# Tuning a minibinder against Cx9C motif-containing protein 4

The target is Cx9C motif-containing protein 4, a mitochondrial protein from the fungal group saccharomyceta.

Target sequence: MKPKPIPTSSQPCHSFACAIQDCLTKNSYQEERCRDQIIALYKCCDLFYQENGRDARTPSCPRPDLLKLKLQQYGLM

Starting binder, 70 residues: SKLEEKRFRLKARFFAKIIFGEENKKAVKAVTKEVMEEFKAASPKEKADYINPKKLAFWKLVRKKADKYR

Structure prediction before any mutation:
Amino acid sequence: MKPKPIPTSSQPCHSFACAIQDCLTKNSYQEERCRDQIIALYKCCDLFYQENGRDARTPSCPRPDLLKLKLQQYGLM
Amino acid sequence: SKLEEKRFRLKARFFAKIIFGEENKKAVKAVTKEVMEEFKAASPKEKADYINPKKLAFWKLVRKKADKYR
Repeated sequence: MKPKPIPTSSQPCHSFACAIQDCLTKNSYQEERCRDQIIALYKCCDLFYQENGRDARTPSCPRPDLLKLKLQQYGLM
Repeated sequence: SKLEEKRFRLKARFFAKIIFGEENKKAVKAVTKEVMEEFKAASPKEKADYINPKKLAFWKLVRKKADKYR
């Protein structure tokens, strides 16, 4: 395993999950008003699996099978 | 406090839906309940960490409970 550079975050895609939390709080938990932030998280998760493999895990991302379904539902694949 | 719990439950339910998809309503409901039980039992410091959107504590809690219901 090769040495890592200094980490910018201990959890990949966590900033996108934070953005969803902020959006929900500002919009009285009306999920449809936070669609862009939700999509951004899913896109980050897609890159995460591309870079690290389908067996990689981070708390902020759904499993690859669900992620694929969500991307398809939003018309992103 | 009761408003705080209501808002936290909504957040927990929403993020369980992100993990499981809304079609898996049984798992979403179960994970939400377990997350709320942990939140209610938590110390004031732990509760503050769960509420703070910049902390990972909440995500780790939701994922931990969710891994039981895959």

The site spans target helices and loops. The binder's first helix lies against a hydrophobic patch, including target I20, L24 and I38, and also meets target Q21, Y29 and E31. Its fourth helix reaches target H14, A17 and the loop around P59.

All structures and outcomes here are computed rather than measured, with changes in binding reflecting how a structure prediction model rates each interface. Each design is built on, and compared with, the best so far, called the working design.

## 1. Positions 53 and 63

Changing P to D at position 53 and R to L at position 63 is predicted to be harmful. In the starting binder, loop residue P53 rests on target Q21, while R63 touches target P59 and hydrogen-bonds to the backbone of target C61. Leucine's side chain cannot make that bond, and aspartate adds charge to a packing site. Either could matter, but the variant cannot be placed reliably on the target.

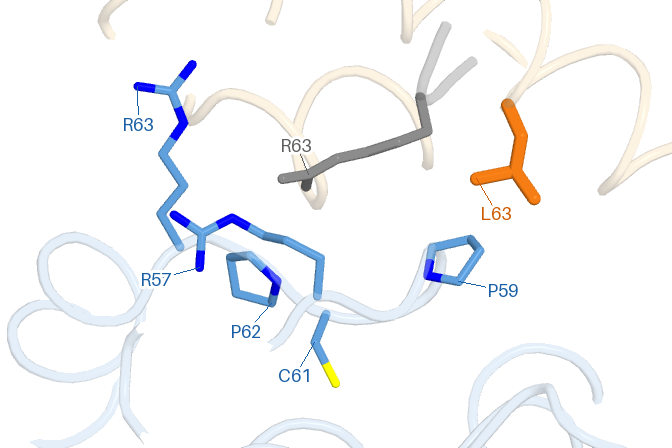
R to L at position 63 near target P59 and C61, with the old side chain gray, the new one orange and target residues blue. Here and below, any dashes link polar atoms that lie close in one sampled model; the text follows the consensus of the predictions, so the two can differ.

## 2. Positions 56 and 63

L to Q at position 56, with R to F at position 63, has a neutral predicted effect. Both lie in the fourth helix. Q56 still meets target Q11 and H14 and adds a hydrogen bond to Q11. F63 keeps target P59 but gives up the backbone bond to target C61. Gain and loss may cancel, or both may be minor. The starting design stays.

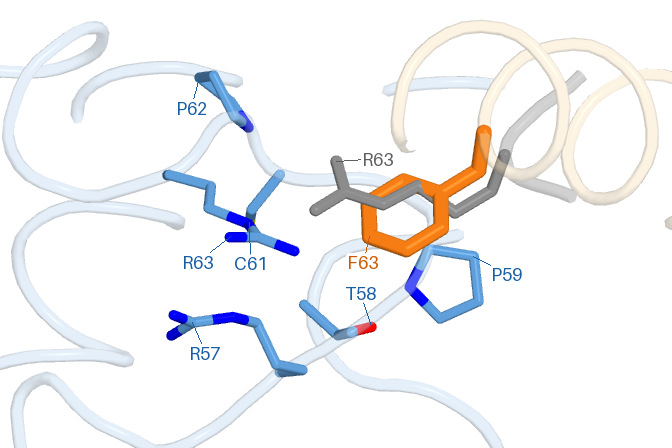
R to F at position 63, beside target P59 and C61.

## 3. Positions 56 and 63

Substituting L to V at position 56 and R to M at position 63 is predicted to be harmless. The shorter V56 retains target H14 and trades target Q11 for P7, while M63 lies against target P59. Both positions seem to accept varied side chains that preserve some packing. Neither substitution is kept.

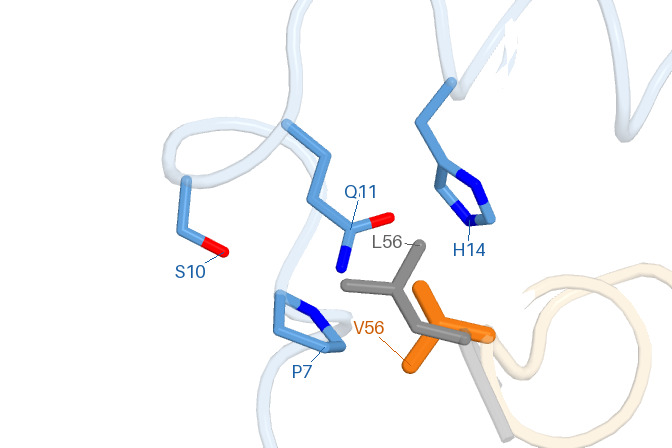
L to V at position 56, with target P7, Q11 and H14.

## 4. Positions 18 and 56

For I to E at position 18 and L to P at position 56, the predicted effect is negative. No dependable bound arrangement emerges, so only the old contacts offer clues. Binder I18 touches target L41, a hydrophobic neighbor unlikely to welcome a carboxylate. Proline could also distort the fourth helix where L56 meets target Q11 and H14.

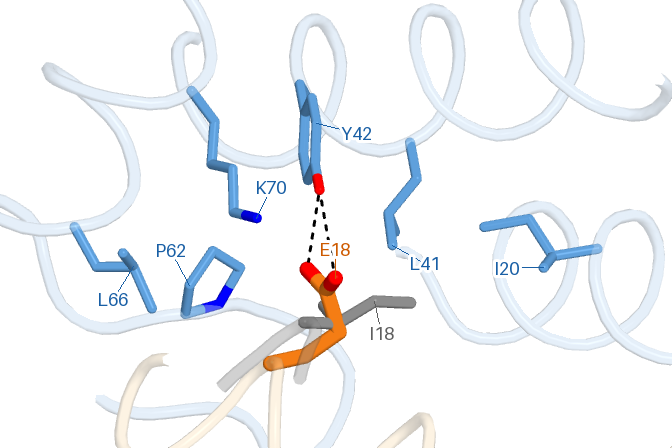
I to E at position 18, among target I20, L41 and Y42.

## 5. Positions 15 and 22

The pairing of F to R at position 15 and E to R at position 22 is predicted to be harmful. Originally, F15 covers target I20 and Q21, and E22 forms a salt bridge with target K70. The arginines would put charge on a partly nonpolar surface and turn an attraction into a repulsion. This remains inference, because the variant's placement is uncertain.

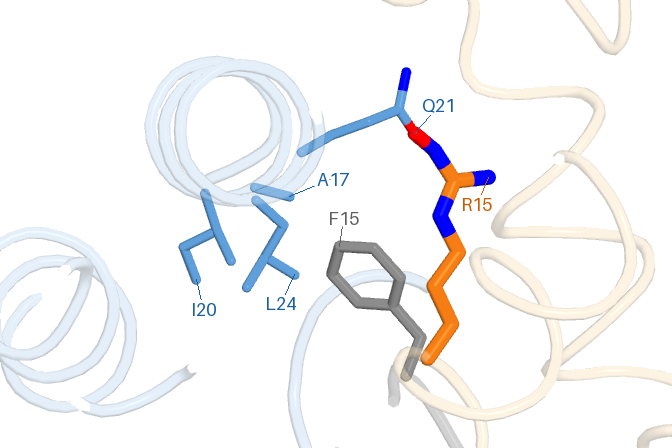
F to R at position 15, facing target A17, I20, Q21 and L24.

## 6. Positions 55 and 67

With K to Y at position 55 and D to G at position 67, the predicted effect is neutral. Loop residue K55 only grazes target H14, and tyrosine similarly grazes target I6. Neither residue at position 67 makes a lasting contact here, so there appears to be little at stake. The starting design remains the working design.

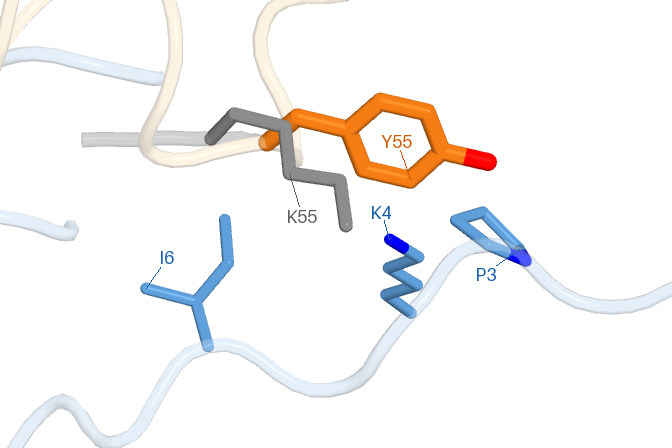
K to Y at position 55, near target P3, K4 and I6.

## 7. Positions 14 and 19

F to L at position 14 and I to M at position 19 are together predicted to be very helpful. Both sit in the first helix. L14 keeps the ring's contacts with target L24, E31 and I38, letting go of I20. M19 settles against target P62, which isoleucine only brushes. Elsewhere, binder I18 gains target Y42 and binder K60 gains target P59.

A smaller residue at one site and a longer, flexible one at the other may seat the binder better, though their contributions cannot be separated. This becomes the working design.

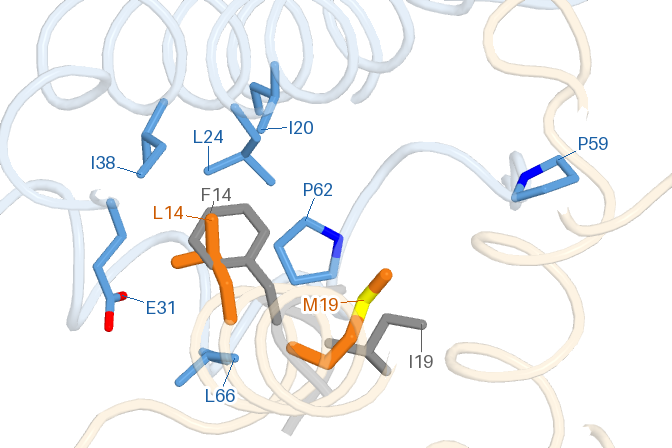
F to L at position 14 and I to M at position 19, with target L24, E31, I38 and P62.

## 8. Positions 18 and 63

Combining I to Y at position 18 with R to N at position 63 has a strongly negative predicted effect. Y18 keeps target I38 but leans on E31 in place of Y42. Binder L14 loses target I38, and binder E22 approaches the similarly charged target E31, suggesting that the bulky ring displaces its neighbors. N63 hydrogen-bonds to the target backbone at P59, replacing arginine's bonds at T58 and C61, and may share the blame.

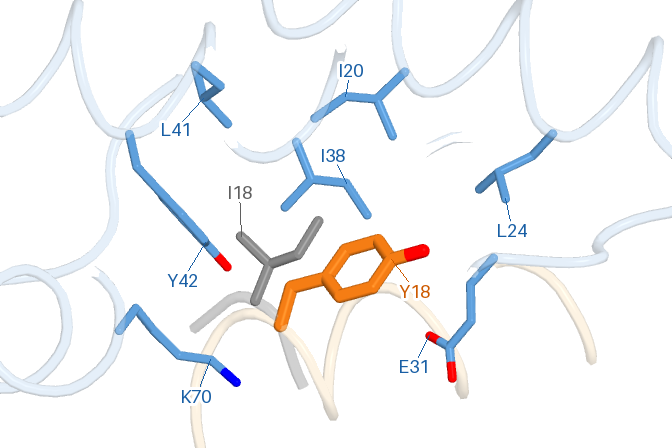
I to Y at position 18, among target E31, I38 and Y42.

## 9. Positions 20 and 70

This design carries F to V at position 20 and R to Q at position 70, and the predicted effect is strongly positive. The binder's terminal arginine has no stable partner in the working design, whereas Q70 rests against target R63. A neutral side chain plausibly approaches that positive residue more easily. Position 20 only skims target L66 before and after, so its contacts explain little. Both substitutions are carried forward.

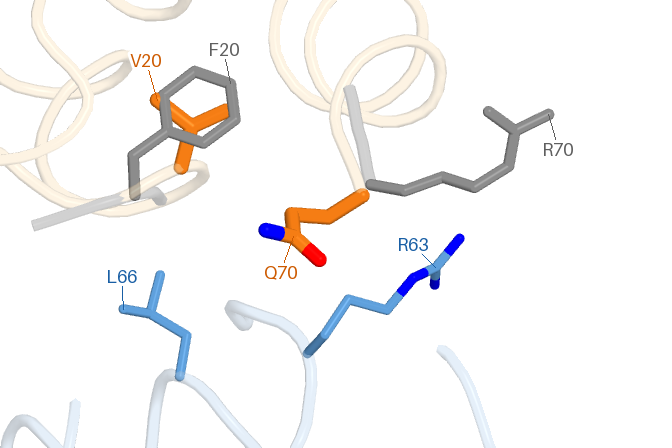
R to Q at position 70 and F to V at position 20, with target R63 and L66.

## 10. Positions 18 and 53

I to M at position 18, alongside P to I at position 53, is predicted to be harmful. I18 now touches the hydrophobic patch only lightly, and methionine makes closer contact with target I20 and Y42. I53 keeps target Q21 and adds D22, but lacks proline's backbone hydrogen bond to target H14. The loop shape that proline sets may matter more than added packing, although methionine could also be responsible.

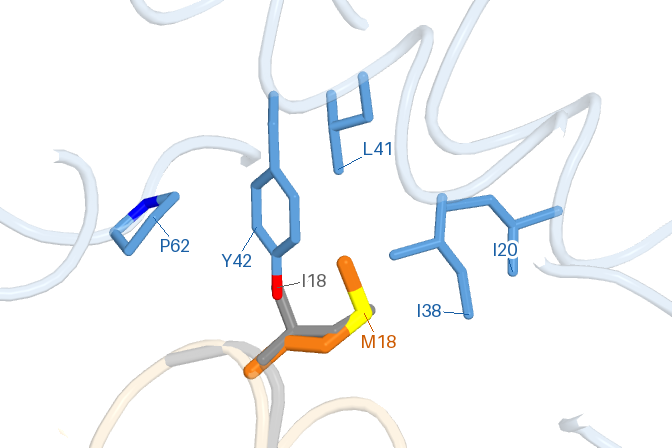
I to M at position 18, near target I20, I38 and Y42.

## 11. Positions 21 and 70

The predicted effect of G to N at position 21 and Q to R at position 70 is negative. N21 remains at the fringe, near target L66 and L69. R70 replaces glutamine's packing on target R63 with a close approach of positive charges. That repulsion is a plausible cause, and a new salt bridge between binder E22 and target K70 does not rescue the design.

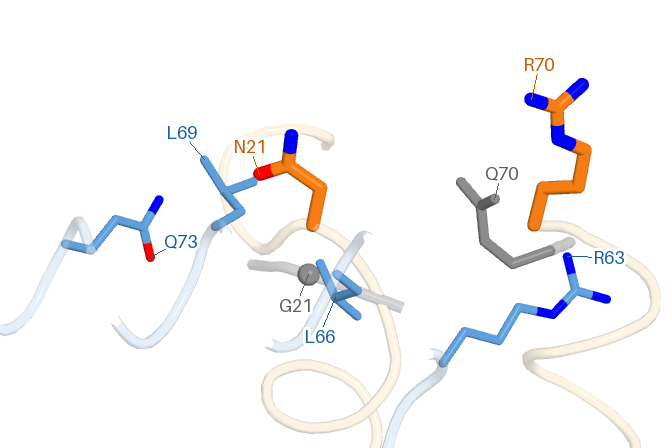
G to N at position 21 and Q to R at position 70, with target R63, L66 and L69.

## 12. Positions 10 and 18

Changing L to G at position 10 and I to K at position 18 is predicted to be very harmful. Glycine gives up leucine's contact with target Y29 and may loosen the first helix. K18 forms a salt bridge with target E31, but binder R7, K11 and L14 lose target Y29, L24 and I38, respectively. The new charge pair and other gained contacts apparently cannot repay the disturbed packing.

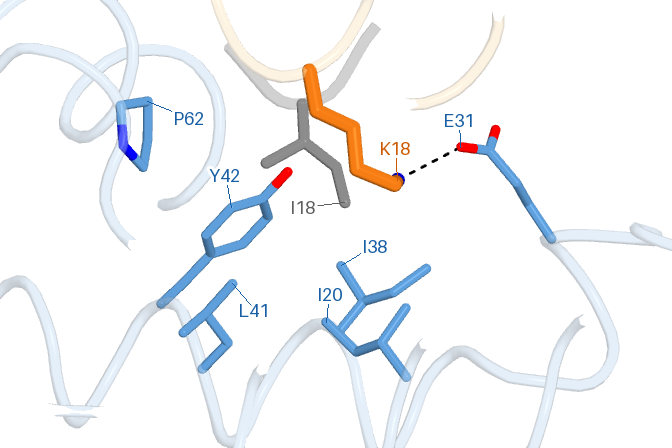
I to K at position 18, near target E31, I38 and Y42.

## 13. Positions 56 and 59

L to M at position 56, with W to L at position 59, is predicted to be very helpful. M56 holds target Q11 and H14 and also reaches target P59. Binder L59 keeps only target A17, giving up tryptophan's hydrogen bond to H14 and its packing on H14 and Q21. Less bulk may let the fourth helix fit more comfortably, but the contacts alone do not explain so large a gain. Both substitutions enter the working design.

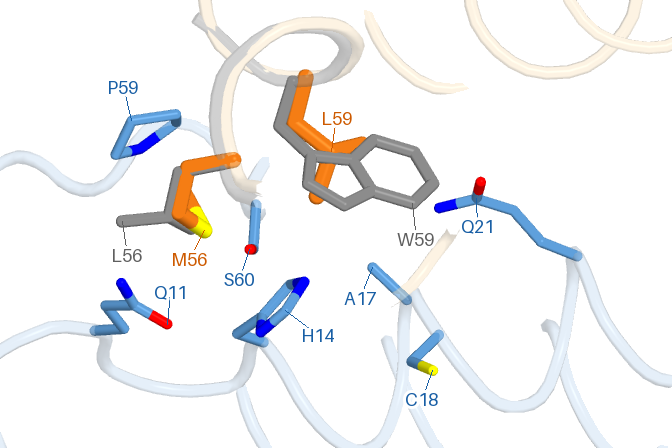
W to L at position 59 and L to M at position 56, with target Q11, H14, A17 and P59.

## 14. Positions 10 and 70

For L to I at position 10 and Q to W at position 70, the predicted effect is negative. I10 still meets target Y29, and W70 spreads over target P62 and R63. However, binder M19 loses target S60, and binder R63 shifts its hydrogen bond from the backbone of target C61 to T58. The large indole may disturb the fit along this loop, while isoleucine may suit the helix less well.

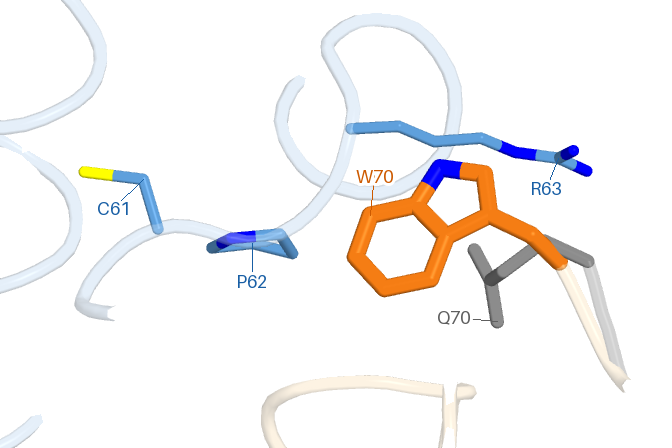
Q to W at position 70, beside target C61, P62 and R63.

## 15. Positions 7 and 63

Swapping R to K at position 7 and R to K at position 63 is predicted to be harmless. K7 lies against target Y29 as arginine does. K63 keeps target P59 but lacks the bond to target C61, and it sits near the positive target R57 and R63. That hydrogen bond again looks dispensable. The working design keeps its arginines.

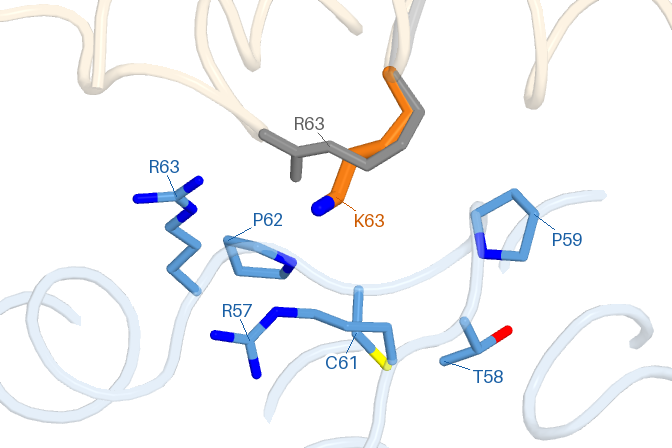
R to K at position 63, with target R57, P59, C61 and R63.

## 16. Positions 22 and 58

E to V at position 22 and F to H at position 58 together have a negative predicted effect. Before and after, these positions make only glancing contact, with target K70 and Q21 respectively. The losses appear elsewhere: binder R13 drops its salt bridge to target E31, and binder P53 parts from target H14 and C18. The cost therefore seems indirect, perhaps arising from a change in the binder's shape.

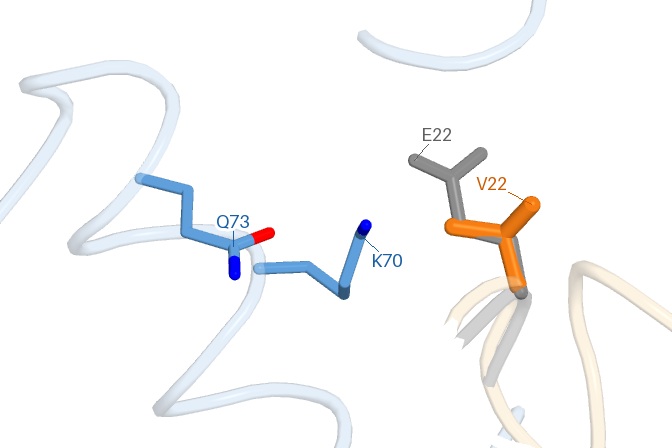
E to V at position 22, near target K70 and Q73.

## 17. Positions 22 and 59

A design with E to H at position 22 and L to I at position 59 has a neutral predicted effect. H22 hydrogen-bonds to target K70, and I59 adds target P59 and S60 to the contact with A17. Binder F58 gains target Q21, while binder M19 loses target C61. Extra contacts need not improve predicted binding, and the working design is unchanged.

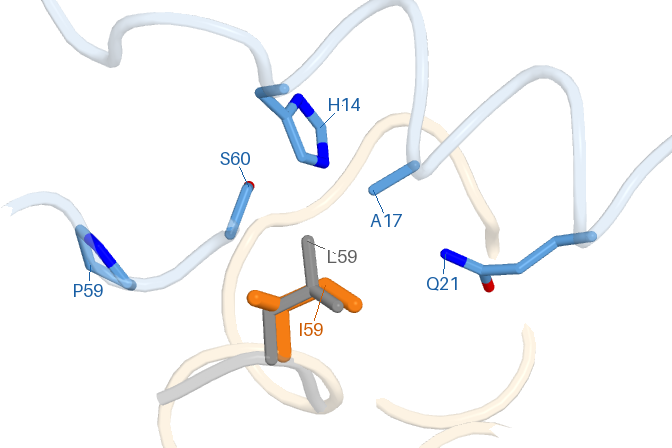
L to I at position 59, facing target A17, P59 and S60.

## 18. Positions 13 and 56

R to N at position 13, paired with M to L at position 56, is predicted to be harmless. N13 gives up the salt bridge to target E31, and L56 loses target P59 while keeping Q11 and H14. Since restoring leucine appears to cost little, the gain in design 13 probably owes more to position 59. Neither substitution is adopted.

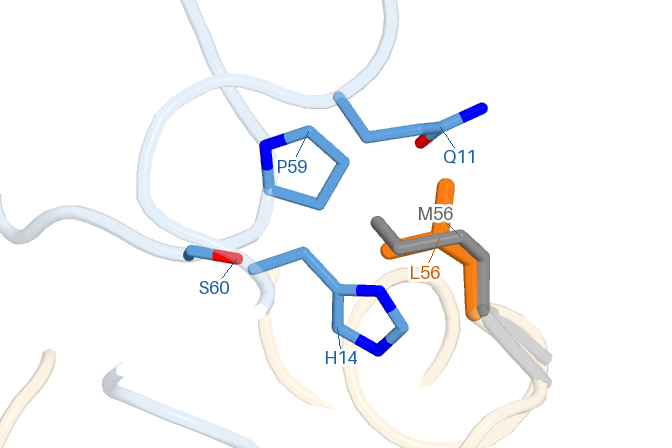
M to L at position 56, with target Q11, H14 and P59.

## What the target wants from a binder

The best overall is design 13, whose predicted binding is far better than that of the start and whose interface is modelled with confidence. It carries the substituted residues L14, M19, V20, M56, L59 and Q70.

Final sequence: SKLEEKRFRLKARLFAKIMVGEENKKAVKAVTKEVMEEFKAASPKEKADYINPKKMAFLKLVRKKADKYQ

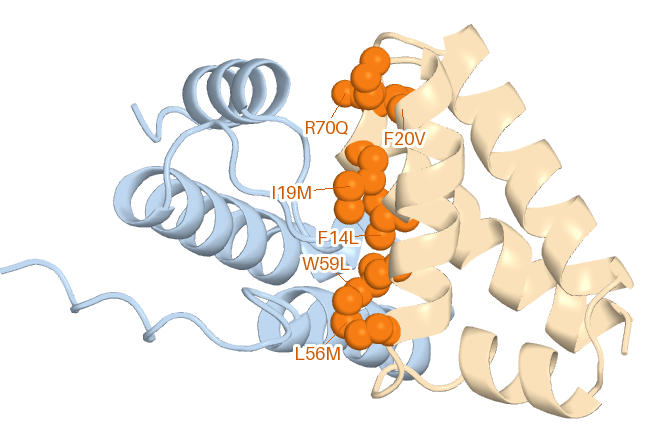
The final complex, with the target pale blue, the binder pale orange and side chains that differ from the start as orange spheres.

On the first helix, the predictions favor a hydrophobic face: binder L10 on target Y29, L14 on target L24 and I38, F15 on target A17, I20 and Q21, and a flexible M19 along target S60 to P62. Polar contacts border it, with binder K11 bonding to target Q21 and K17 pairing with target E31.

Further along the binder, they favor proline at position 53, a medium-sized side chain at 56 against target Q11 and H14, an aliphatic residue at 59 over target A17, and neutral glutamine at 70 beside target R63. Binder position 63 tolerates several long or large side chains that keep contact with target P59.

The predictions disfavor arginine or tryptophan at position 70, charge on the hydrophobic face, and glycine or proline at helical contact sites. Isoleucine is the safest choice at position 18, since every design replacing it fares worse. Because the substitutions come in pairs, these single-position preferences remain inferences, but together they favor side chains that fit the site over those that simply add bulk or contacts.